The target is thioredoxin from Bacillaceae, and the binder is a 76-residue minibinder.

Target sequence: MSKVMVVNESNFDEVVSSNEVAVIKFGAPWCGPCKMIAPVLDSLSTSMENVSFGDVNIDENGMLAEKFNIMSVPTILIFKNGSVAKQSLGFSPEDKLKDLISKYL

Starting binder sequence: EIYEERFNRDGIDIYAVSATFDDGYSWFFISFYDDDNDQIAAVEIFLKDETTLETRVLEIDDDDDVKLTVYTLKLP

Modelled complex:
């Protein structure tokens, strides 16, 4: 079962602090590639238990998109101890994304 | 329908993917990774509309600063 949380401006700080590593996807419902990466994140959320996964809809959360200078969707931000540690732009296959996240565990 | 390929050239891993979605929207994406598996560039190509092809080039430096360049091509 997927453990990807719906993230908005009111719960963002809680989600990025809930584990040492948090992975937040910024996306939009009109974005086809965002639909392609969703199952990748769903799979990782079930296999990587010490990582928090979140999904931000940039149409509904413009302040978060502006704060992190989101210039394309999907954009994945990896947080370490509440601060952005790395980004991944566009689509990423599961093995590449898992390897990237693992660098911060 | 999804097509993907992977290449490596001179230590750069290249991941390429293309897709055609249910509405006929076609999309092509290439991502470039260095030998530490850090993304250093990406190219996205899609039809913005029936006559407009948009290419977005993303360049990522060691500090994760992104330079975006957008090209537009009108199709006949």
């Amino acid at each position: 079962m997927s453990k990807v949380m719906v993230v908005n401006e009111s719960n963002f700080d809680e989600v990025v602090s809930s584990n040492e590593v948090a992975v937040i996807k910024f996306g939009a419902p009109w974005c086809g590639p965002c639909k392609m990466i969703a199952p990748v994140l769903d799979s990782l959320s079930t296999s990587m238990e010490n990582v928090s996964f979140g999904d931000v809809n940039i149409d509904e959360n413009g302040m978060l998109a502006e704060k992190f200078n989101i210039m394309s969707v999907p954009t994945i931000l990896i947080f370490k101890n509440g601060s952005v540690a790395k980004q991944s732009l566009g689509f990423s296959p599961e093995d590449k994304l898992k390897d990237l996240i693992s660098k911060y565990l | 329908e999804i097509y993907e390929e992977r290449f490596n050239r001179d230590g750069i891993d290249i991941y390429a993917v293309s897709a055609t979605f249910d509405d006929g929207y076609s999309w092509f994406f290439i991502s470039f990774y260095d030998d530490d598996n850090d993304q250093i560039a990406a190219v996205e190509i899609f039809l913005k509309d029936e006559t407009t092809l948009e290419t977005r080039v993303l360049e990522i430096d060691d500090d994760d600063d992104v330079k975006l360049t957008v090209y537009t091509l009108k199709l006949p």

Both the structures and the binding changes described here are computed by a model that scores predicted interfaces; none of them is measured. Each variant is compared with the template, the best design so far, which at the outset is the starting binder.

The first variant carries R6M/Y33W, one substitution on strand 1 and one on strand 3. It is probably a worse binder than the template, which stays unchanged. In the template, the binder's R6 lies against the target's P93 and forms a salt bridge with the target's D95. M6 has no charge to offer D95 and makes only slight contact with P93 and K96. At position 33, the tyrosine rests on the target's K96, and the tryptophan keeps that contact while extending to L100. The larger aromatic therefore gains surface, but the pair still loses overall, plausibly because the salt bridge is gone. The two substitutions are not separated, so this remains an inference.

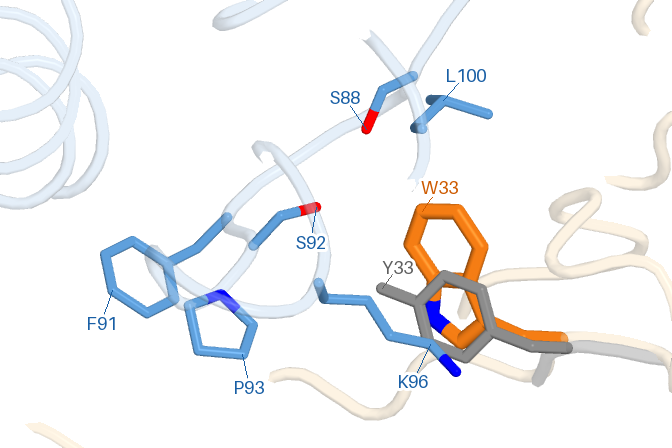
Close-up of Y33W beside the target's K96, L100 and P93, with the old side chain in gray, the new one in orange and the target's residues in blue. These views use one predicted model apiece and draw its polar contacts as dashes; the text follows the consensus of the predictions, so the two can differ.

The next variant carries F29Q on strand 3 and T51K in a loop. What F29Q/T51K does to binding, by prediction, is strengthen it, and the variant becomes the new template. F29 packs against the target's G90 and F91. Q29 keeps both contacts, and its side chain adds a hydrogen bond to the backbone of F91. Residue 51 has no steady contact with the target as either threonine or lysine. The likely reason for the gain is that a polar side chain can satisfy the exposed backbone of this target loop while still covering it, although T51K is present too and its share is unknown. Elsewhere, V17 of the binder now reaches F91, while A19 loses its contact with the target's M36.

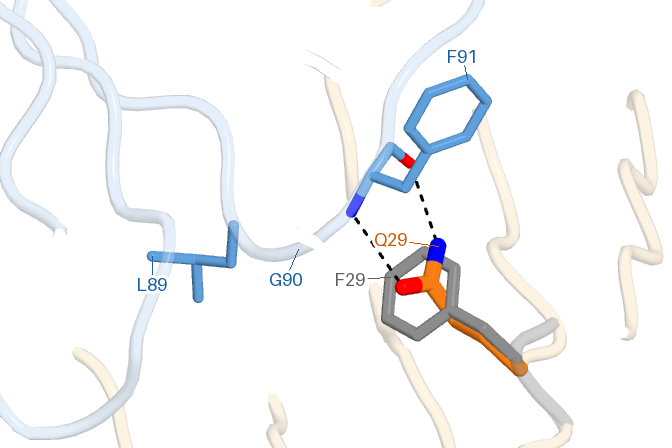
Close-up of F29Q beside the target's L89, G90 and F91.

T55V/L58Y changes two positions on strand 5. Carrying it, the binder is probably no different from the template, and the substitutions are not kept. Residue 55 has no steady contact with the target before or after. L58 packs on the target's L89, and Y58 does the same while also touching S72. The binder's R56 loses its hydrogen bond to the backbone of the target's M71, while D64 gains contacts with Q87. These gains and losses may simply offset one another. An aromatic ring appears to be tolerated at position 58, where it still covers L89.

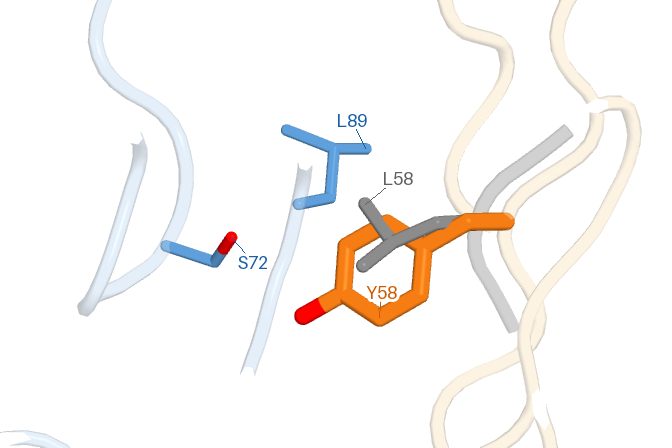
Close-up of L58Y beside the target's S72 and L89.

W27N/Q29M alters two neighbouring contact positions on strand 3. Assuming the binder acquires both, the complex with the target is predicted to be much less stable, and the template stands. W27 packs on the target's P33, M36 and F91. N27 is small and polar, and it makes only weak contact with P33 and M36. M29 still covers G90 and F91 and adds P33, but it lacks the hydrogen bond that Q29 makes to the backbone of F91. V17 and A19 both gain contact with M36, and D23 forms a salt bridge with the target's K35, yet none of this compensates. The loss of a large hydrophobic surface at position 27 is a likely cause, with the missing hydrogen bond at 29 a possible second one.

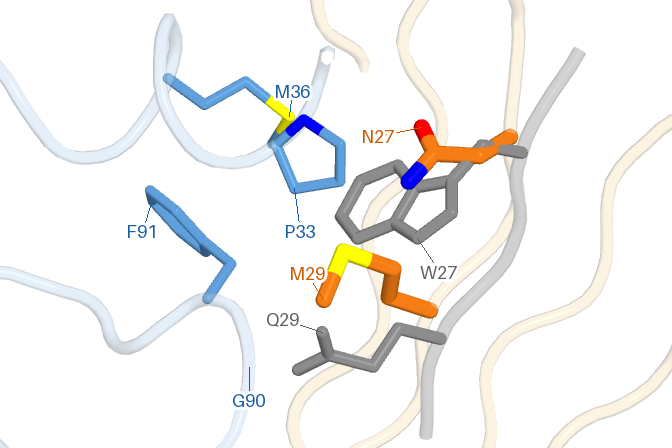
Close-up of W27N and Q29M beside the target's P33, M36, G90 and F91.

The following variant combines R6A on strand 1 with L68F on strand 6. R6A/L68F is expected to weaken affinity for the target, and the template is retained. A6 has no steady contact with the target, so both the salt bridge with D95 and the packing on P93 disappear. L68 rests on the target's M71, whereas F68 sits against S72 instead. The binder's V66 and R56 also lose their contacts with M71, and V17 loses F91. As with R6M, removing the positive charge opposite D95 accompanies a poorer prediction, but the disturbance around M71 could contribute as much.

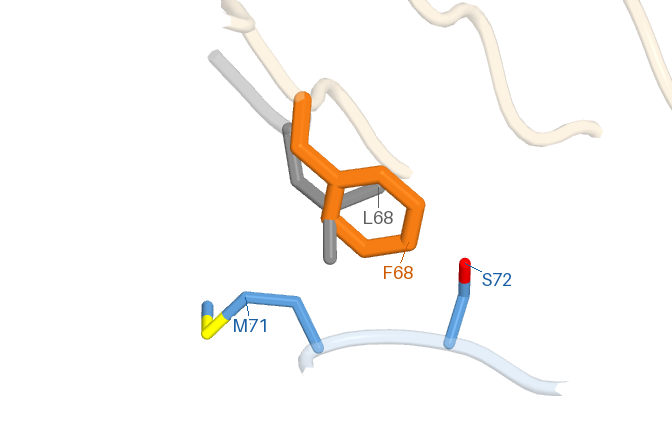
Close-up of L68F beside the target's M71 and S72.

A42M/D64H pairs a strand 4 position with one on strand 6. With both in place, the affinity of the binder for the target is predicted to stay where it was, and the template is unchanged. A42 only grazes the target's L89, while the longer M42 packs on it properly. D64 packs on the target's K86, forms a salt bridge with it, and makes a hydrogen bond to Q87 through its own backbone. H64 keeps the packing and the backbone hydrogen bond but loses the salt bridge. The added hydrophobic contact at 42 may offset the lost charge pairing, or neither may matter much; the pair does not distinguish the two.

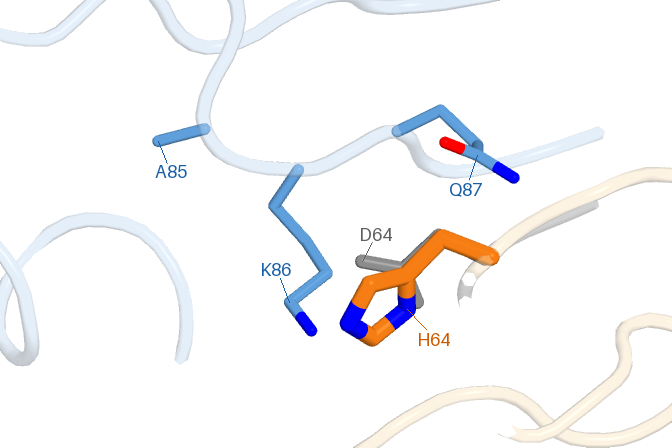
Close-up of D64H beside the target's A85, K86 and Q87.

Q29H/R56K places a histidine on strand 3 and a lysine on strand 5. The result is probably a much worse binder than the template, which is kept. H29 retains the hydrogen bond to the backbone of the target's F91 and the contact with G90, but no longer packs on F91 itself. K56 keeps the positive charge of arginine, yet it has no steady contact with the target, so the hydrogen bond to the backbone of M71 is lost. V17 also loses F91. That same M71 hydrogen bond is absent from the neutral T55V/L58Y variant, so the reduced cover on F91 is the more likely source of the loss, although this is not isolated.

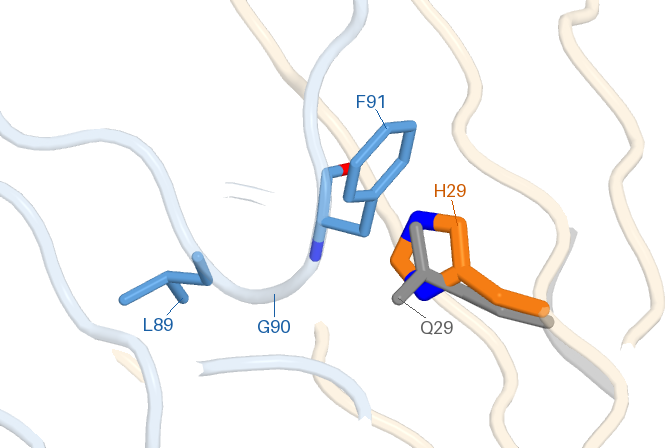
Close-up of Q29H beside the target's L89, G90 and F91.

Q39E/A42W changes a loop residue and a strand 4 residue. What the pair does to binding, according to the model, is weaken it severely, and the template remains. E39 keeps the contacts of Q39, namely packing on the target's L89 and a hydrogen bond to its backbone. W42 packs on G90, where A42 had only slight contact with L89. V17 loses F91, while A19 gains M36 and D64 gains Q87. The listed contacts do not explain so large a drop. The new negative charge at 39 and the bulk of tryptophan at 42 are both candidates, and nothing here separates them.

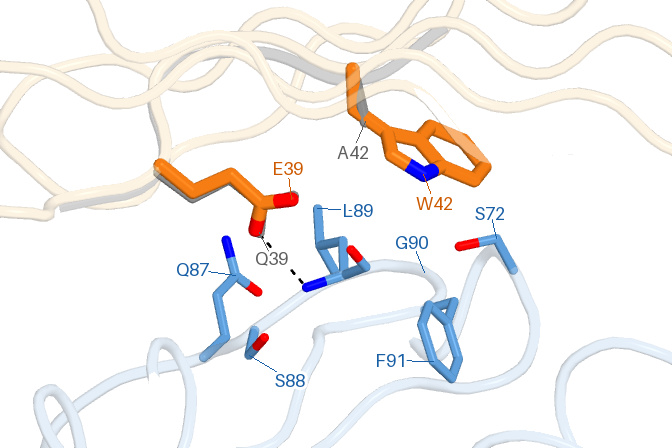
Close-up of Q39E and A42W beside the target's S72, Q87, S88, L89, G90 and F91.

Y15M/D64N alters strand 2 and strand 6. Carrying these substitutions, the binder is probably weaker than the template, which is not replaced. Y15 packs on the target's F91 and P93, whereas M15 keeps only P93. N64 loses the salt bridge with K86 but makes a hydrogen bond to it, adds another to the backbone of A85, and retains its own backbone hydrogen bond to Q87. Since D64H also removes the salt bridge within a neutral variant, the lost aromatic contact with F91 is the likelier cause here.

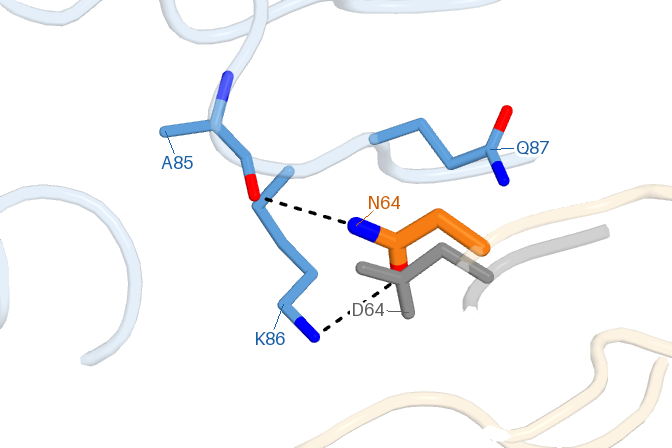
Close-up of D64N beside the target's A85, K86 and Q87.

D13E/Q39L changes strand 2 and the loop residue at 39. Assuming the binder acquires both, its complex with the target is predicted to be far less stable, and the template holds. E13 keeps the negative charge and the salt bridge with the target's K96, and also packs on it. L39 still packs on L89, but it cannot make the side-chain hydrogen bond that Q39 forms with the backbone of L89. R56 loses its hydrogen bond to M71 as well. The loss of polar pairing at 39 is a reasonable explanation, though D13E cannot be excluded.

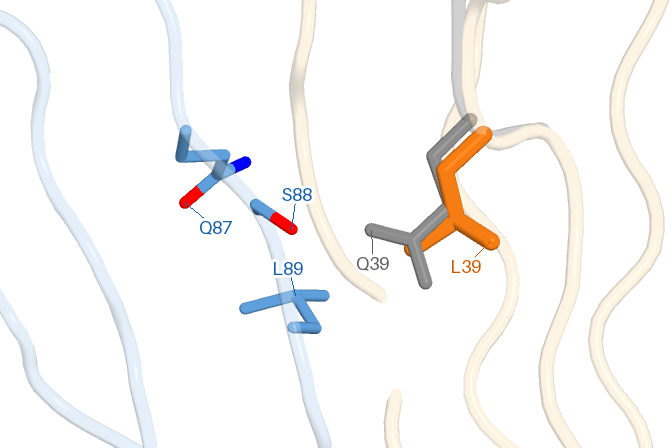
Close-up of Q39L beside the target's Q87, S88 and L89.

F21Y/L58I affects strands 2 and 5. The substitutions are predicted to weaken affinity for the target, so the template carries on. F21 packs on the target's G32 and M36, while Y21 has only slight contact with G32. I58 packs on L89 just as L58 does. The binder's W27 gains G32 and F46 gains P33, but V17 loses F91 and R56 loses M71. The added hydroxyl of tyrosine probably suits this hydrophobic patch less well than plain phenylalanine does, and the unchanged contact at 58 offers no competing explanation.

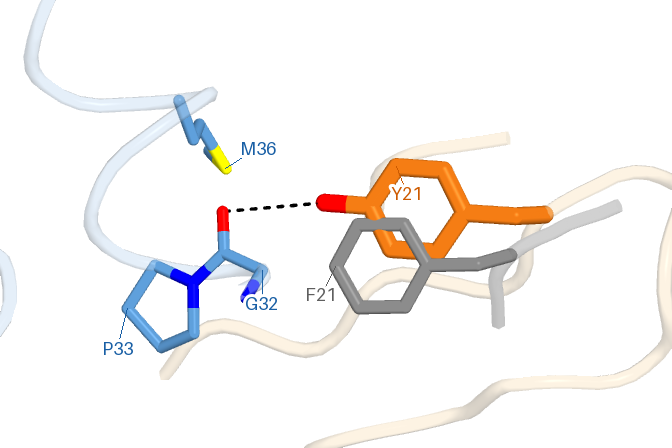
Close-up of F21Y beside the target's G32, P33 and M36.

R9Y/Q29F introduces a tyrosine on strand 1 and restores the original phenylalanine at 29. With these, the affinity of the binder for the target is expected to fall, and the template keeps Q29. Residue 9 has no steady contact with the target in either form. F29 packs on G90 and F91 as Q29 does, but the hydrogen bond to the backbone of F91 is lost. V17 also loses F91. This supports the view that the glutamine contributes to the earlier improvement, with the caveat that R9Y is present too.

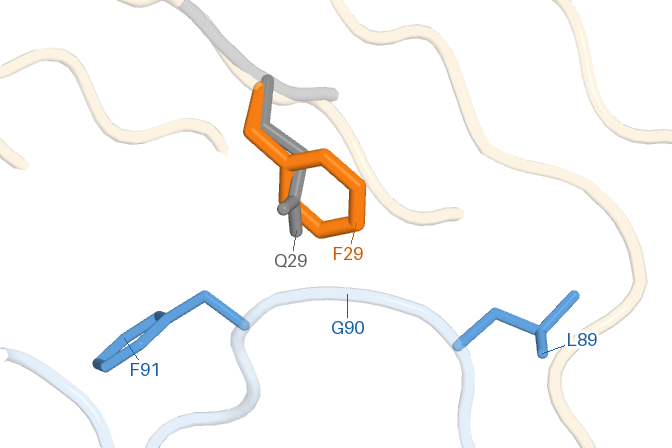
Close-up of Q29F beside the target's L89, G90 and F91.

I2M/S26P changes a residue on strand 1 and another on strand 3. This variant is probably a better binder than the template and takes its place. I2 packs on the target's M36, and M2 keeps that contact while also reaching F91. A19 regains its contact with M36. Residue 26 has no steady contact with the target as serine or proline. Methionine's longer, flexible side chain plausibly covers more of the hydrophobic surface, but S26P could also contribute in a way the contacts do not show.

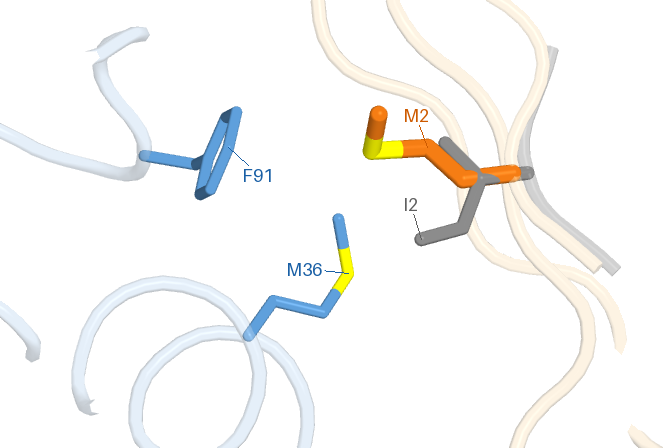
Close-up of I2M beside the target's M36 and F91.

W27M/D64E is built on this new template. What it does to binding is predicted to be a strong weakening, and the template is unaffected. M27 holds on to P33 but loses M36 and F91. E64 keeps the salt bridge with K86 and gains packing on it, along with side-chain hydrogen bonds to Q87. Around them, M2 loses F91, A19 loses M36 and F21 loses P33. The extra contacts at 64 do not rescue the variant, and the loss of the broad aromatic surface at 27 is the likely reason.

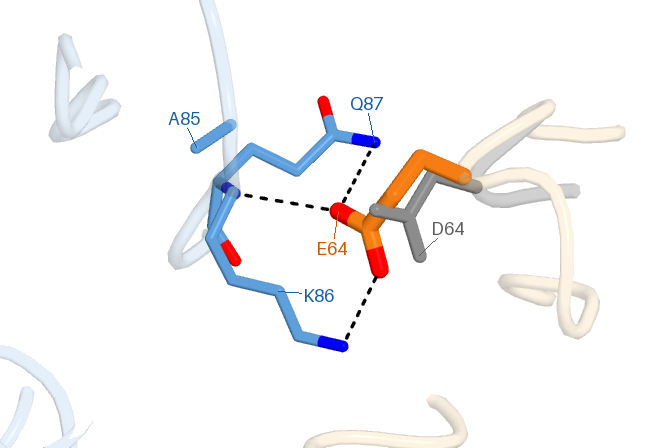
Close-up of D64E beside the target's A85, K86 and Q87.

E44Y/D64E combines a strand 4 substitution with the same glutamate on strand 6. Carrying both, the binder is probably weaker than the template, which persists. E44 has only slight contact with the target's P33, while Y44 packs on G90 and forms a hydrogen bond to its backbone. E64 again gains contacts with K86 and Q87. Against this, W27 loses F91, R56 loses M71 and L58 loses S72. The new contacts may come at the expense of established ones, W27 on F91 in particular.

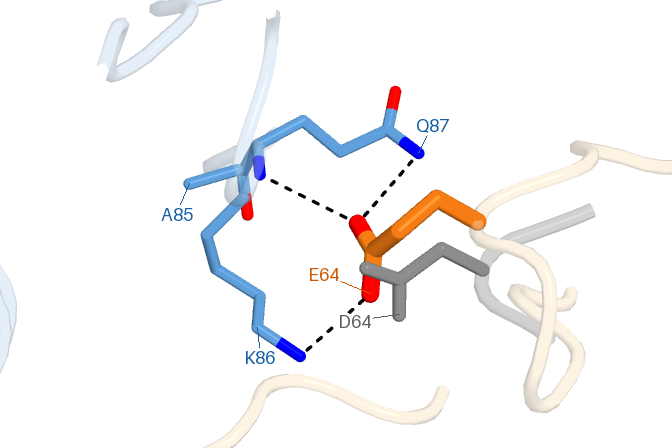
Close-up of D64E, here alongside E44Y, beside the target's A85, K86 and Q87.

E44Y/L68K keeps the tyrosine and adds a lysine on strand 6. Assuming these changes, the complex is predicted to be much less stable than the template's, and they are dropped. Y44 makes the same contacts with G90 as before. K68 packs on M71 and forms a hydrogen bond to its backbone, where L68 had only slight contact. R56 loses its own hydrogen bond to M71, and L58 loses S72. On paper the direct contacts improve, so they do not account for the result.

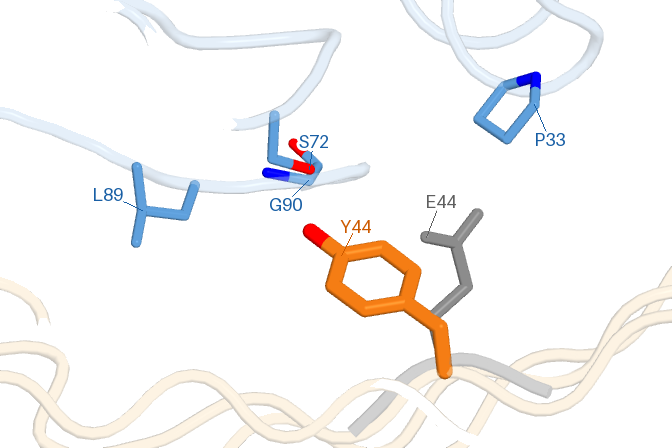
Close-up of E44Y beside the target's P33, S72, L89 and G90.

W27M/A42L returns to strand 3 and strand 4. The pair is predicted to weaken affinity for the target, and the template stays as it is. M27 again keeps P33 and gives up M36 and F91. L42 packs on L89 and G90, where A42 has no steady contact. M2 loses F91 and F21 loses G32, although R6 gains P93 and V17 gains M36. New hydrophobic contact at 42 apparently does not make up for the reduced surface at 27.

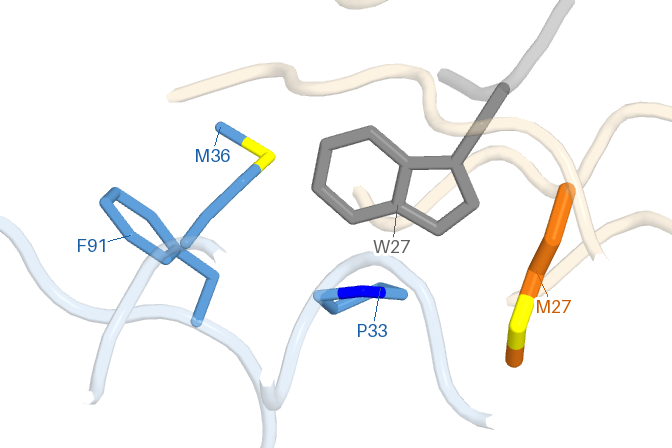
Close-up of W27M beside the target's P33, M36 and F91.

The overall best is therefore the template set by I2M/S26P, which differs from the starting binder by I2M, S26P, F29Q and T51K. It is predicted to bind far better than the start.

Final binder sequence: EMYEERFNRDGIDIYAVSATFDDGYPWFQISFYDDDNDQIAAVEIFLKDEKTLETRVLEIDDDDDVKLTVYTLKLP

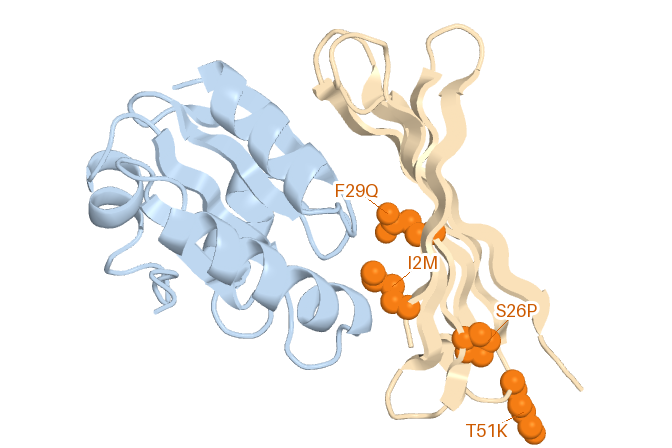
The whole final complex, with the target in pale blue, the binder in pale orange and the side chains that differ from the start shown as orange spheres.

Taken together, the predictions favor a binder that covers the target's hydrophobic patch of P33, M36 and F91 with large nonpolar side chains. W27 is central: asparagine and methionine there both accompany losses. F21 and Y15 appear to want their aromatic rings, and methionine at position 2 suits M36 and F91. Position 29 favors a side chain that both packs on F91 and bonds to its backbone; glutamine does both, while phenylalanine, methionine and histidine each give up one of these, always in company with another substitution. At the edges, the predictions favor charge and polarity matched to the target: a positive R6 facing D95, and a neutral, hydrogen-bonding Q39 at L89. Position 58 needs a nonpolar or aromatic side chain over L89, and position 64 tolerates more change than its salt bridge suggests. What to avoid is shrinking the side chain at 27, removing the charge at 6, or adding bulk at 42 and 44 in the hope that more contacts mean tighter binding. Several variants gain contacts and are still predicted to be worse, and because every variant here carries two substitutions, each of these lessons remains provisional.